Mutations in a minibinder against a PA2169 family four-helix-bundle protein

The target was a PA2169 family four-helix-bundle protein from Hyphomicrobiales, possibly a single domain of it.

Target sequence: MNHDHLAALHTAIIDAREGYGKAIEKAEDPAVLERLRAVDGLHEAAHADIHRMLSAHGESADDDGSLMGSVHKVVVTARSAILGLDDASLSAFASGEENTLEAYDEAIAEMTAPADRATLLRHREALASEVSRLNRRAQADGSTII

Starting binder: SELIEAVNLKLETDEKIKEFVEGIAKFDPQVLGVVDVFIEYAKEQGDYEKAKLLAKYKKEAEERLAQ

Every structure and binding outcome here was computed, and nothing was measured experimentally.

Trial 1. The mutation p.Ile24Pro replaced an isoleucine in the binder's second helix that rested against target Val75. Once the proline was in place, the binder was predicted to bind far more loosely than the starting design, which remained the baseline. No reliable bound arrangement emerged. Proline lacks the amide hydrogen that a helix needs, so it probably distorted the backbone as well as removing a hydrophobic contact.

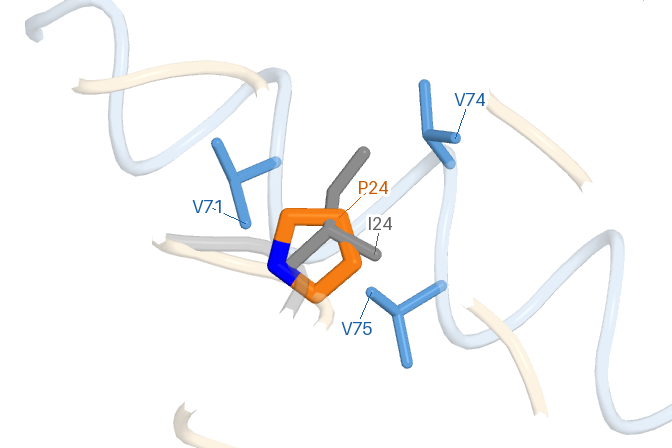
The p.Ile24Pro variant laid onto the earlier pose, with the old side chain gray, the new one orange, and target Val71, Val74 and Val75 blue. In every panel, a dashed line is a polar contact in that particular model; the description keeps to bonds found in a majority of the models.

Trial 2. In the binder's first helix, p.Val7Thr changed a valine that only grazed target Ser70 and Val74. With this mutation, predicted binding held about steady, and the baseline kept its valine. Thr7 settled against Ser70. Threonine has nearly the shape of valine, and its hydroxyl was presumably tolerable beside a serine.

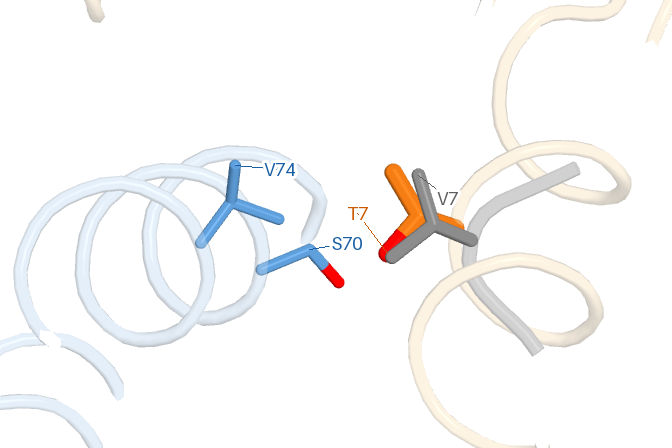
The p.Val7Thr site beside target Ser70 and Val74.

Trial 3. The mutation p.Asp28Lys reversed the charge of a binder loop residue that touched target Val75 and formed a salt bridge with target Arg79. It likely made the design a far looser binder than the baseline, and it was dropped. The variant could not be placed on the target with confidence, plausibly because an attraction to Arg79 had become a repulsion.

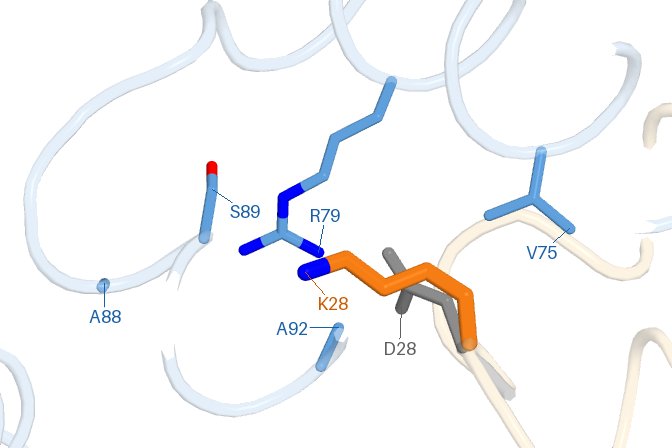
The p.Asp28Lys variant laid onto the earlier pose, near target Val75, Arg79 and Ala92.

Trial 4. At the same position, p.Asp28Asn exchanged the carboxylate that paired with target Arg79 for a neutral amide. Set against the baseline, the variant was far inferior in predicted binding, so Asp28 stayed. Again there was no convincing complex. Since asparagine is close to aspartate in size, the result suggested that the negative charge itself mattered.

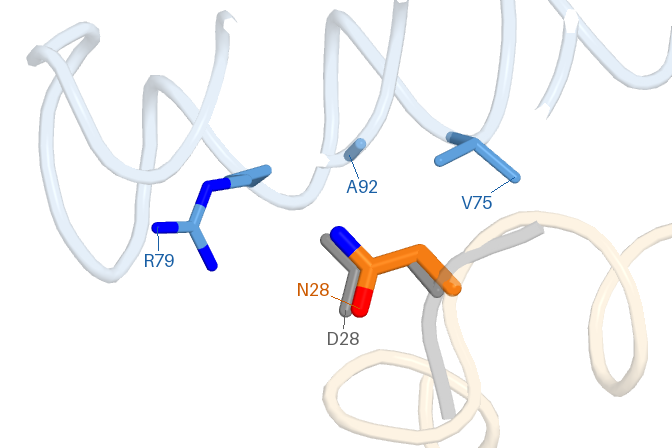
The p.Asp28Asn site with target Val75, Arg79 and Ala92.

Trial 5. In the binder's second helix, p.Phe27Leu replaced a ring that lay against target His72, Val75, Ala92, Phe93 and Gly96. The change seemed to help predicted binding, and the variant became the baseline. Leu27 kept His72 and Val75 and traded the other contacts for target Met68 and Val71. A smaller, branched side chain may have fitted this aliphatic stretch of helix better than a flat ring.

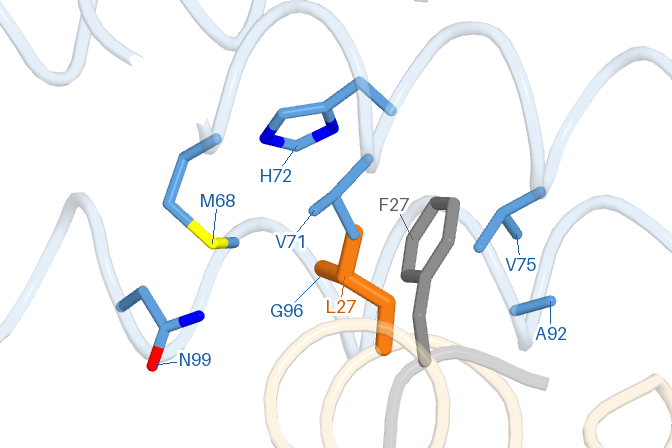
The p.Phe27Leu site among target Met68, Val71, His72, Val75, Ala92 and Gly96.

Trial 6. The mutation p.Val7Thr came up again, now alongside Leu27, with the valine still just brushing target Ser70 and Val74. Once it was introduced, the binder was predicted to hold the target far more loosely, and Val7 was retained. Thr7 made the same faint contacts, while binder Lys10 gained a hydrogen bond to the backbone of target Ser66 and binder Phe20 reached target Leu67. These contacts did not explain the loss, but a mutation that was neutral in one background evidently needed retesting in another.

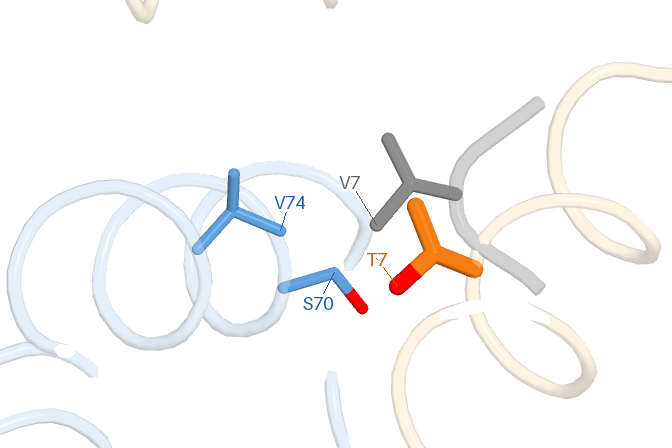
The p.Val7Thr site with target Ser70 and Val74.

Trial 7. Back in the binder's loop, p.Asp28Ser put a small hydroxyl side chain in place of the aspartate bridged to target Arg79. With serine there, modelled binding weakened sharply, and the baseline stood. Ser28 still touched Arg79, and binder Phe20 picked up target Leu67, but the salt bridge was gone. Together with lysine and asparagine, serine pointed to a need for charge pairing that contact alone could not meet.

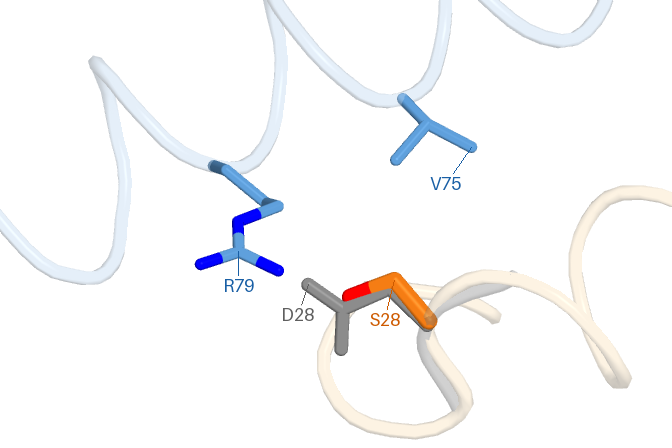
The p.Asp28Ser site by target Val75 and Arg79, with the old binder laid onto the new pose.

Trial 8. The mutation p.Glu19Ala shortened a side chain in the binder's second helix that leaned on target Leu67. It likely made the design a looser binder than the baseline and was not kept. Ala19 scarcely reached the leucine. The methylene groups of glutamate had probably supplied useful packing, although its charge may also have contributed.

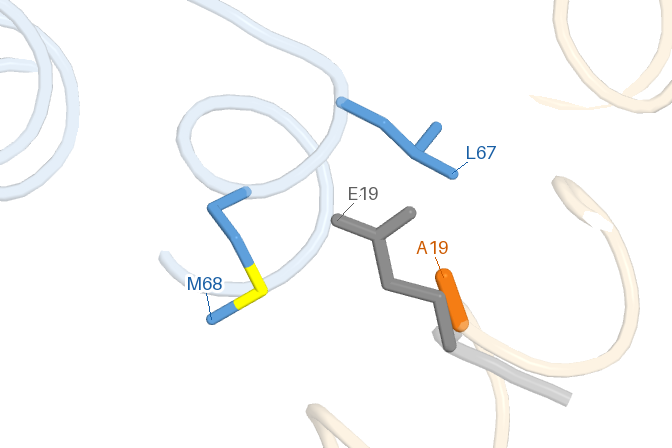
The p.Glu19Ala site beside target Leu67 and Met68.

Trial 9. One residue along, p.Phe20Trp enlarged a binder ring that sat on target Val71 and Val74. Compared with the baseline, the variant's computed binding was far inferior, and Phe20 stayed. Trp20 kept both valines, added target Leu67 and formed a hydrogen bond to target Ser70. However, binder Lys10 lost its own hydrogen bond to Ser70, and binder Leu11 lost Leu67. The bulkier indole appeared to have gained its contacts by displacing its neighbours.

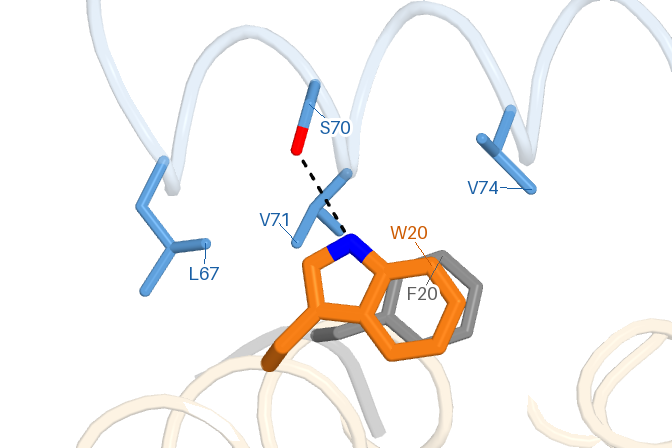
The p.Phe20Trp site among target Leu67, Ser70, Val71 and Val74.

Trial 10. The mutation p.Glu19Arg put a long, positive side chain where the binder's glutamate lay against target Leu67. The change seemed to hurt predicted binding badly and was discarded. No dependable pose was found. Arginine has methylene groups to offer, yet it fared worse than alanine, so its charge or bulk was probably unwelcome, though the glutamate's contacts revealed no charged partner.

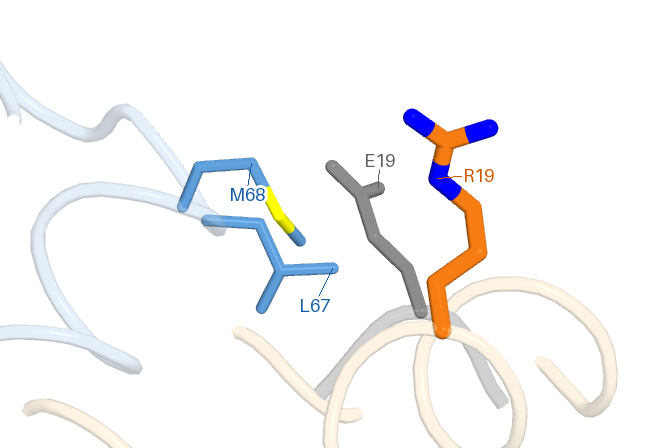
The p.Glu19Arg site with target Leu67 and Met68.

Trial 11. With p.Leu27Tyr, an aromatic ring returned to the position where the binder's leucine contacted target Met68, Val71, His72 and Val75. Once tyrosine was installed, the binder was expected to bind far more loosely, so Leu27 was carried on. Tyr27 touched target His72 and Gly96 and hydrogen bonded to target Asn99, but gave up Met68, Val71 and Val75. The polar bond apparently did not repay the lost hydrophobic packing.

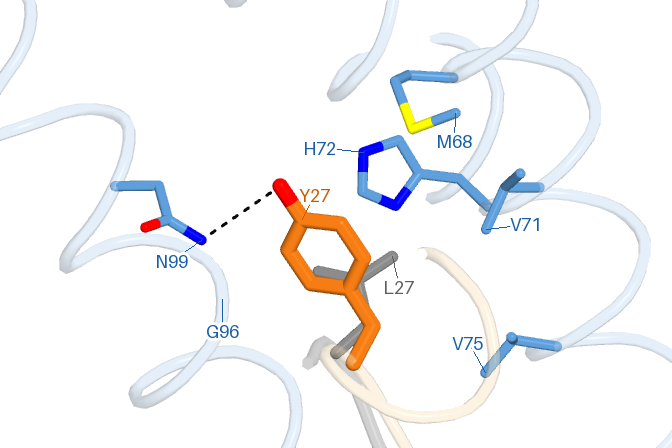
The p.Leu27Tyr site among target Met68, Val71, His72, Val75, Gly96 and Asn99.

Trial 12. In the binder's second helix, p.Lys26Asp reversed the charge of a lysine that donated a hydrogen bond to target Asn99. With aspartate there, predicted binding was essentially unchanged, and the baseline kept Lys26. Asp26 made no persistent contact with the target. The lysine's bond was probably worth little, as is common where water can satisfy both partners.

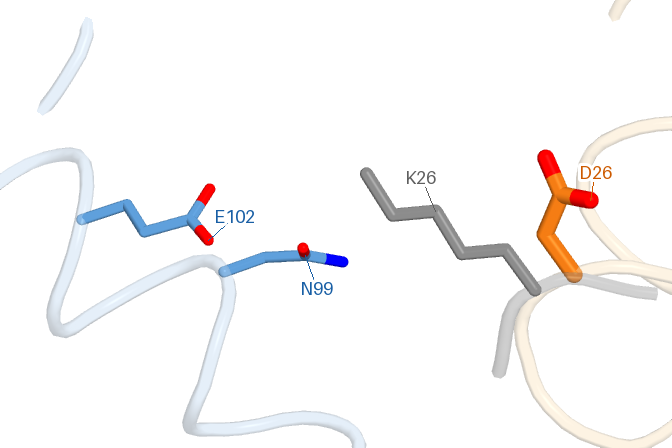
The p.Lys26Asp site near target Asn99 and Glu102.

Trial 13. In the binder's third helix, p.Val34Asn replaced a valine nestled against target Val74 and Ala78. It likely made the design a much looser binder than the baseline and was set aside. Asn34 kept Ala78 but lost Val74. An amide is costly to strip of water, and these nonpolar side chains presumably offered it nothing in return.

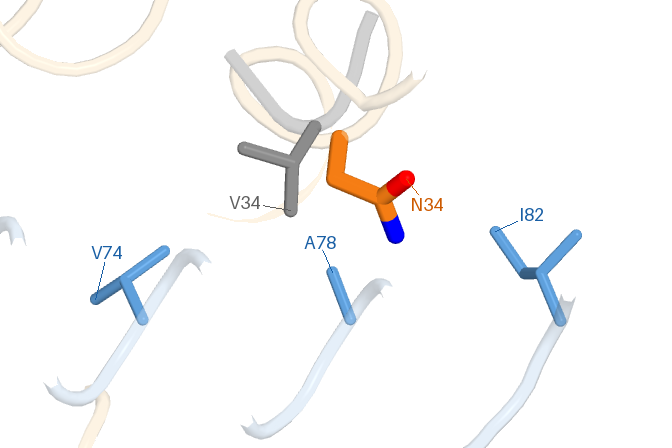
The p.Val34Asn site with target Val74, Ala78 and Ile82.

Trial 14. The mutation p.Val31Arg changed a binder loop valine seated among target Val75, Ala78 and Arg79. Judged against the baseline, the variant was far inferior in modelled binding, and Val31 remained. Its position on the target was left uncertain. Arginine was probably too large for this compact site, and it would have brought a positive charge close to Arg79.

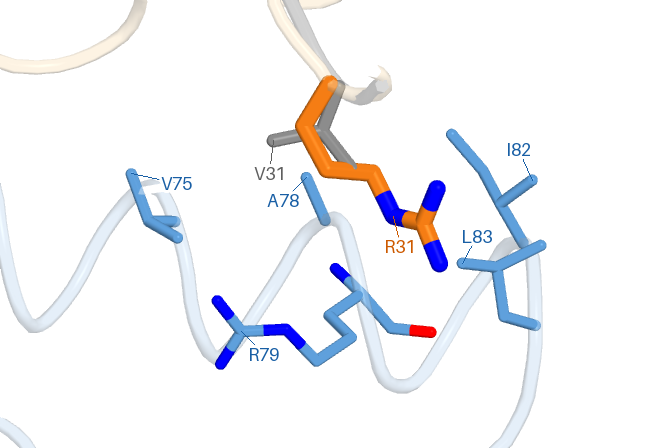
The p.Val31Arg variant laid onto the earlier pose, near target Val75, Ala78, Arg79, Ile82 and Leu83.

Trial 15. In the binder's second helix, p.Lys16Gln neutralized a lysine that rested on target Leu67. The change seemed to help predicted binding, and Gln16 joined Leu27 in the baseline. The glutamine only skimmed Leu67, so the contacts did not account for the gain. Less positive charge near this hydrophobic patch might have been favorable, which would also fit the result with arginine at binder position 19.

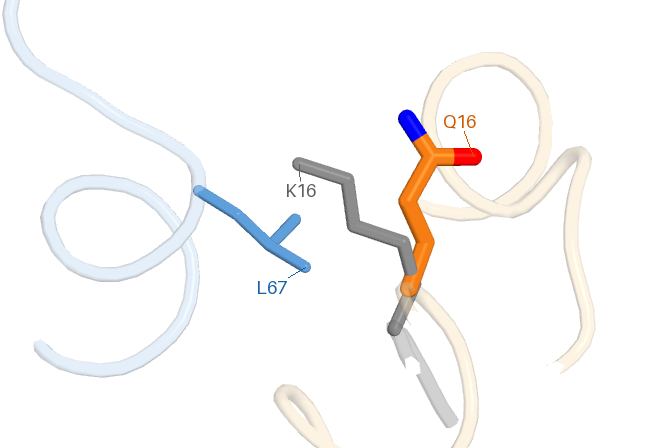
The p.Lys16Gln site beside target Leu67.

Trial 16. The mutation p.Gln30Glu added a negative charge to the binder's loop, at a glutamine in marginal contact with target Leu83. With glutamate there, computed binding weakened greatly, and Gln30 was kept. Glu30 formed a salt bridge with target Arg79, while binder Leu27 lost a contact with target Gly96 that it had in this baseline. The new acid may have competed with binder Asp28 for the arginine or tugged the binder out of position, though the contacts established neither.

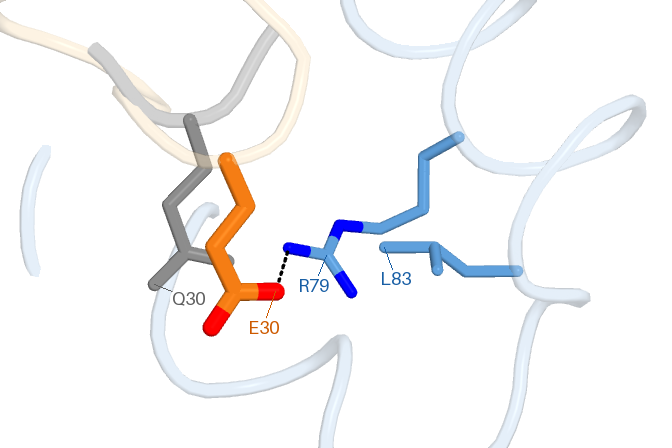
The p.Gln30Glu site with target Arg79 and Leu83.

The best design overall was p.Lys16Gln + p.Phe27Leu. It was predicted to bind far better than the starting design, and its interface was modelled with confidence.

Final binder: SELIEAVNLKLETDEQIKEFVEGIAKLDPQVLGVVDVFIEYAKEQGDYEKAKLLAKYKKEAEERLAQ

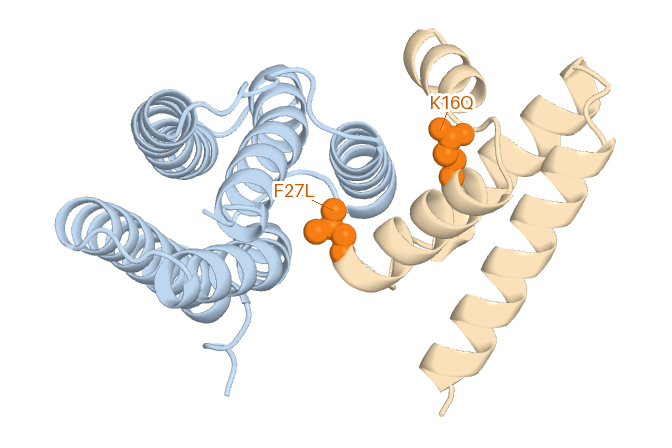
The whole final complex, with the target pale blue, the binder pale orange and the side chains of p.Lys16Gln + p.Phe27Leu as orange spheres.

The predictions favored a binder that covered the target's hydrophobic stripe of Leu67, Val71, Val74, Val75 and Ala78 with closely fitting nonpolar side chains. On the binder, that meant phenylalanine over tryptophan at 20, isoleucine over proline at 24, leucine over either aromatic tried at 27, and valines at 31 and 34. Binder Leu3, Leu11 and Phe38 completed this surface and Lys10 hydrogen bonded to target Ser70, though none of these was varied.

Among the binder's polar positions, the predictions most clearly favored a negative charge at 28, where aspartate paired with target Arg79. They also preferred glutamate at 19 and neutral glutamine at 16, whereas position 26 tolerated a charge reversal. They argued against positive charge at 19, 28 or 31, a polar amide at 34, threonine at 7 once Leu27 was present, and an extra acid at 30. A new hydrogen bond or salt bridge did not improve predicted binding when existing packing was lost along with it.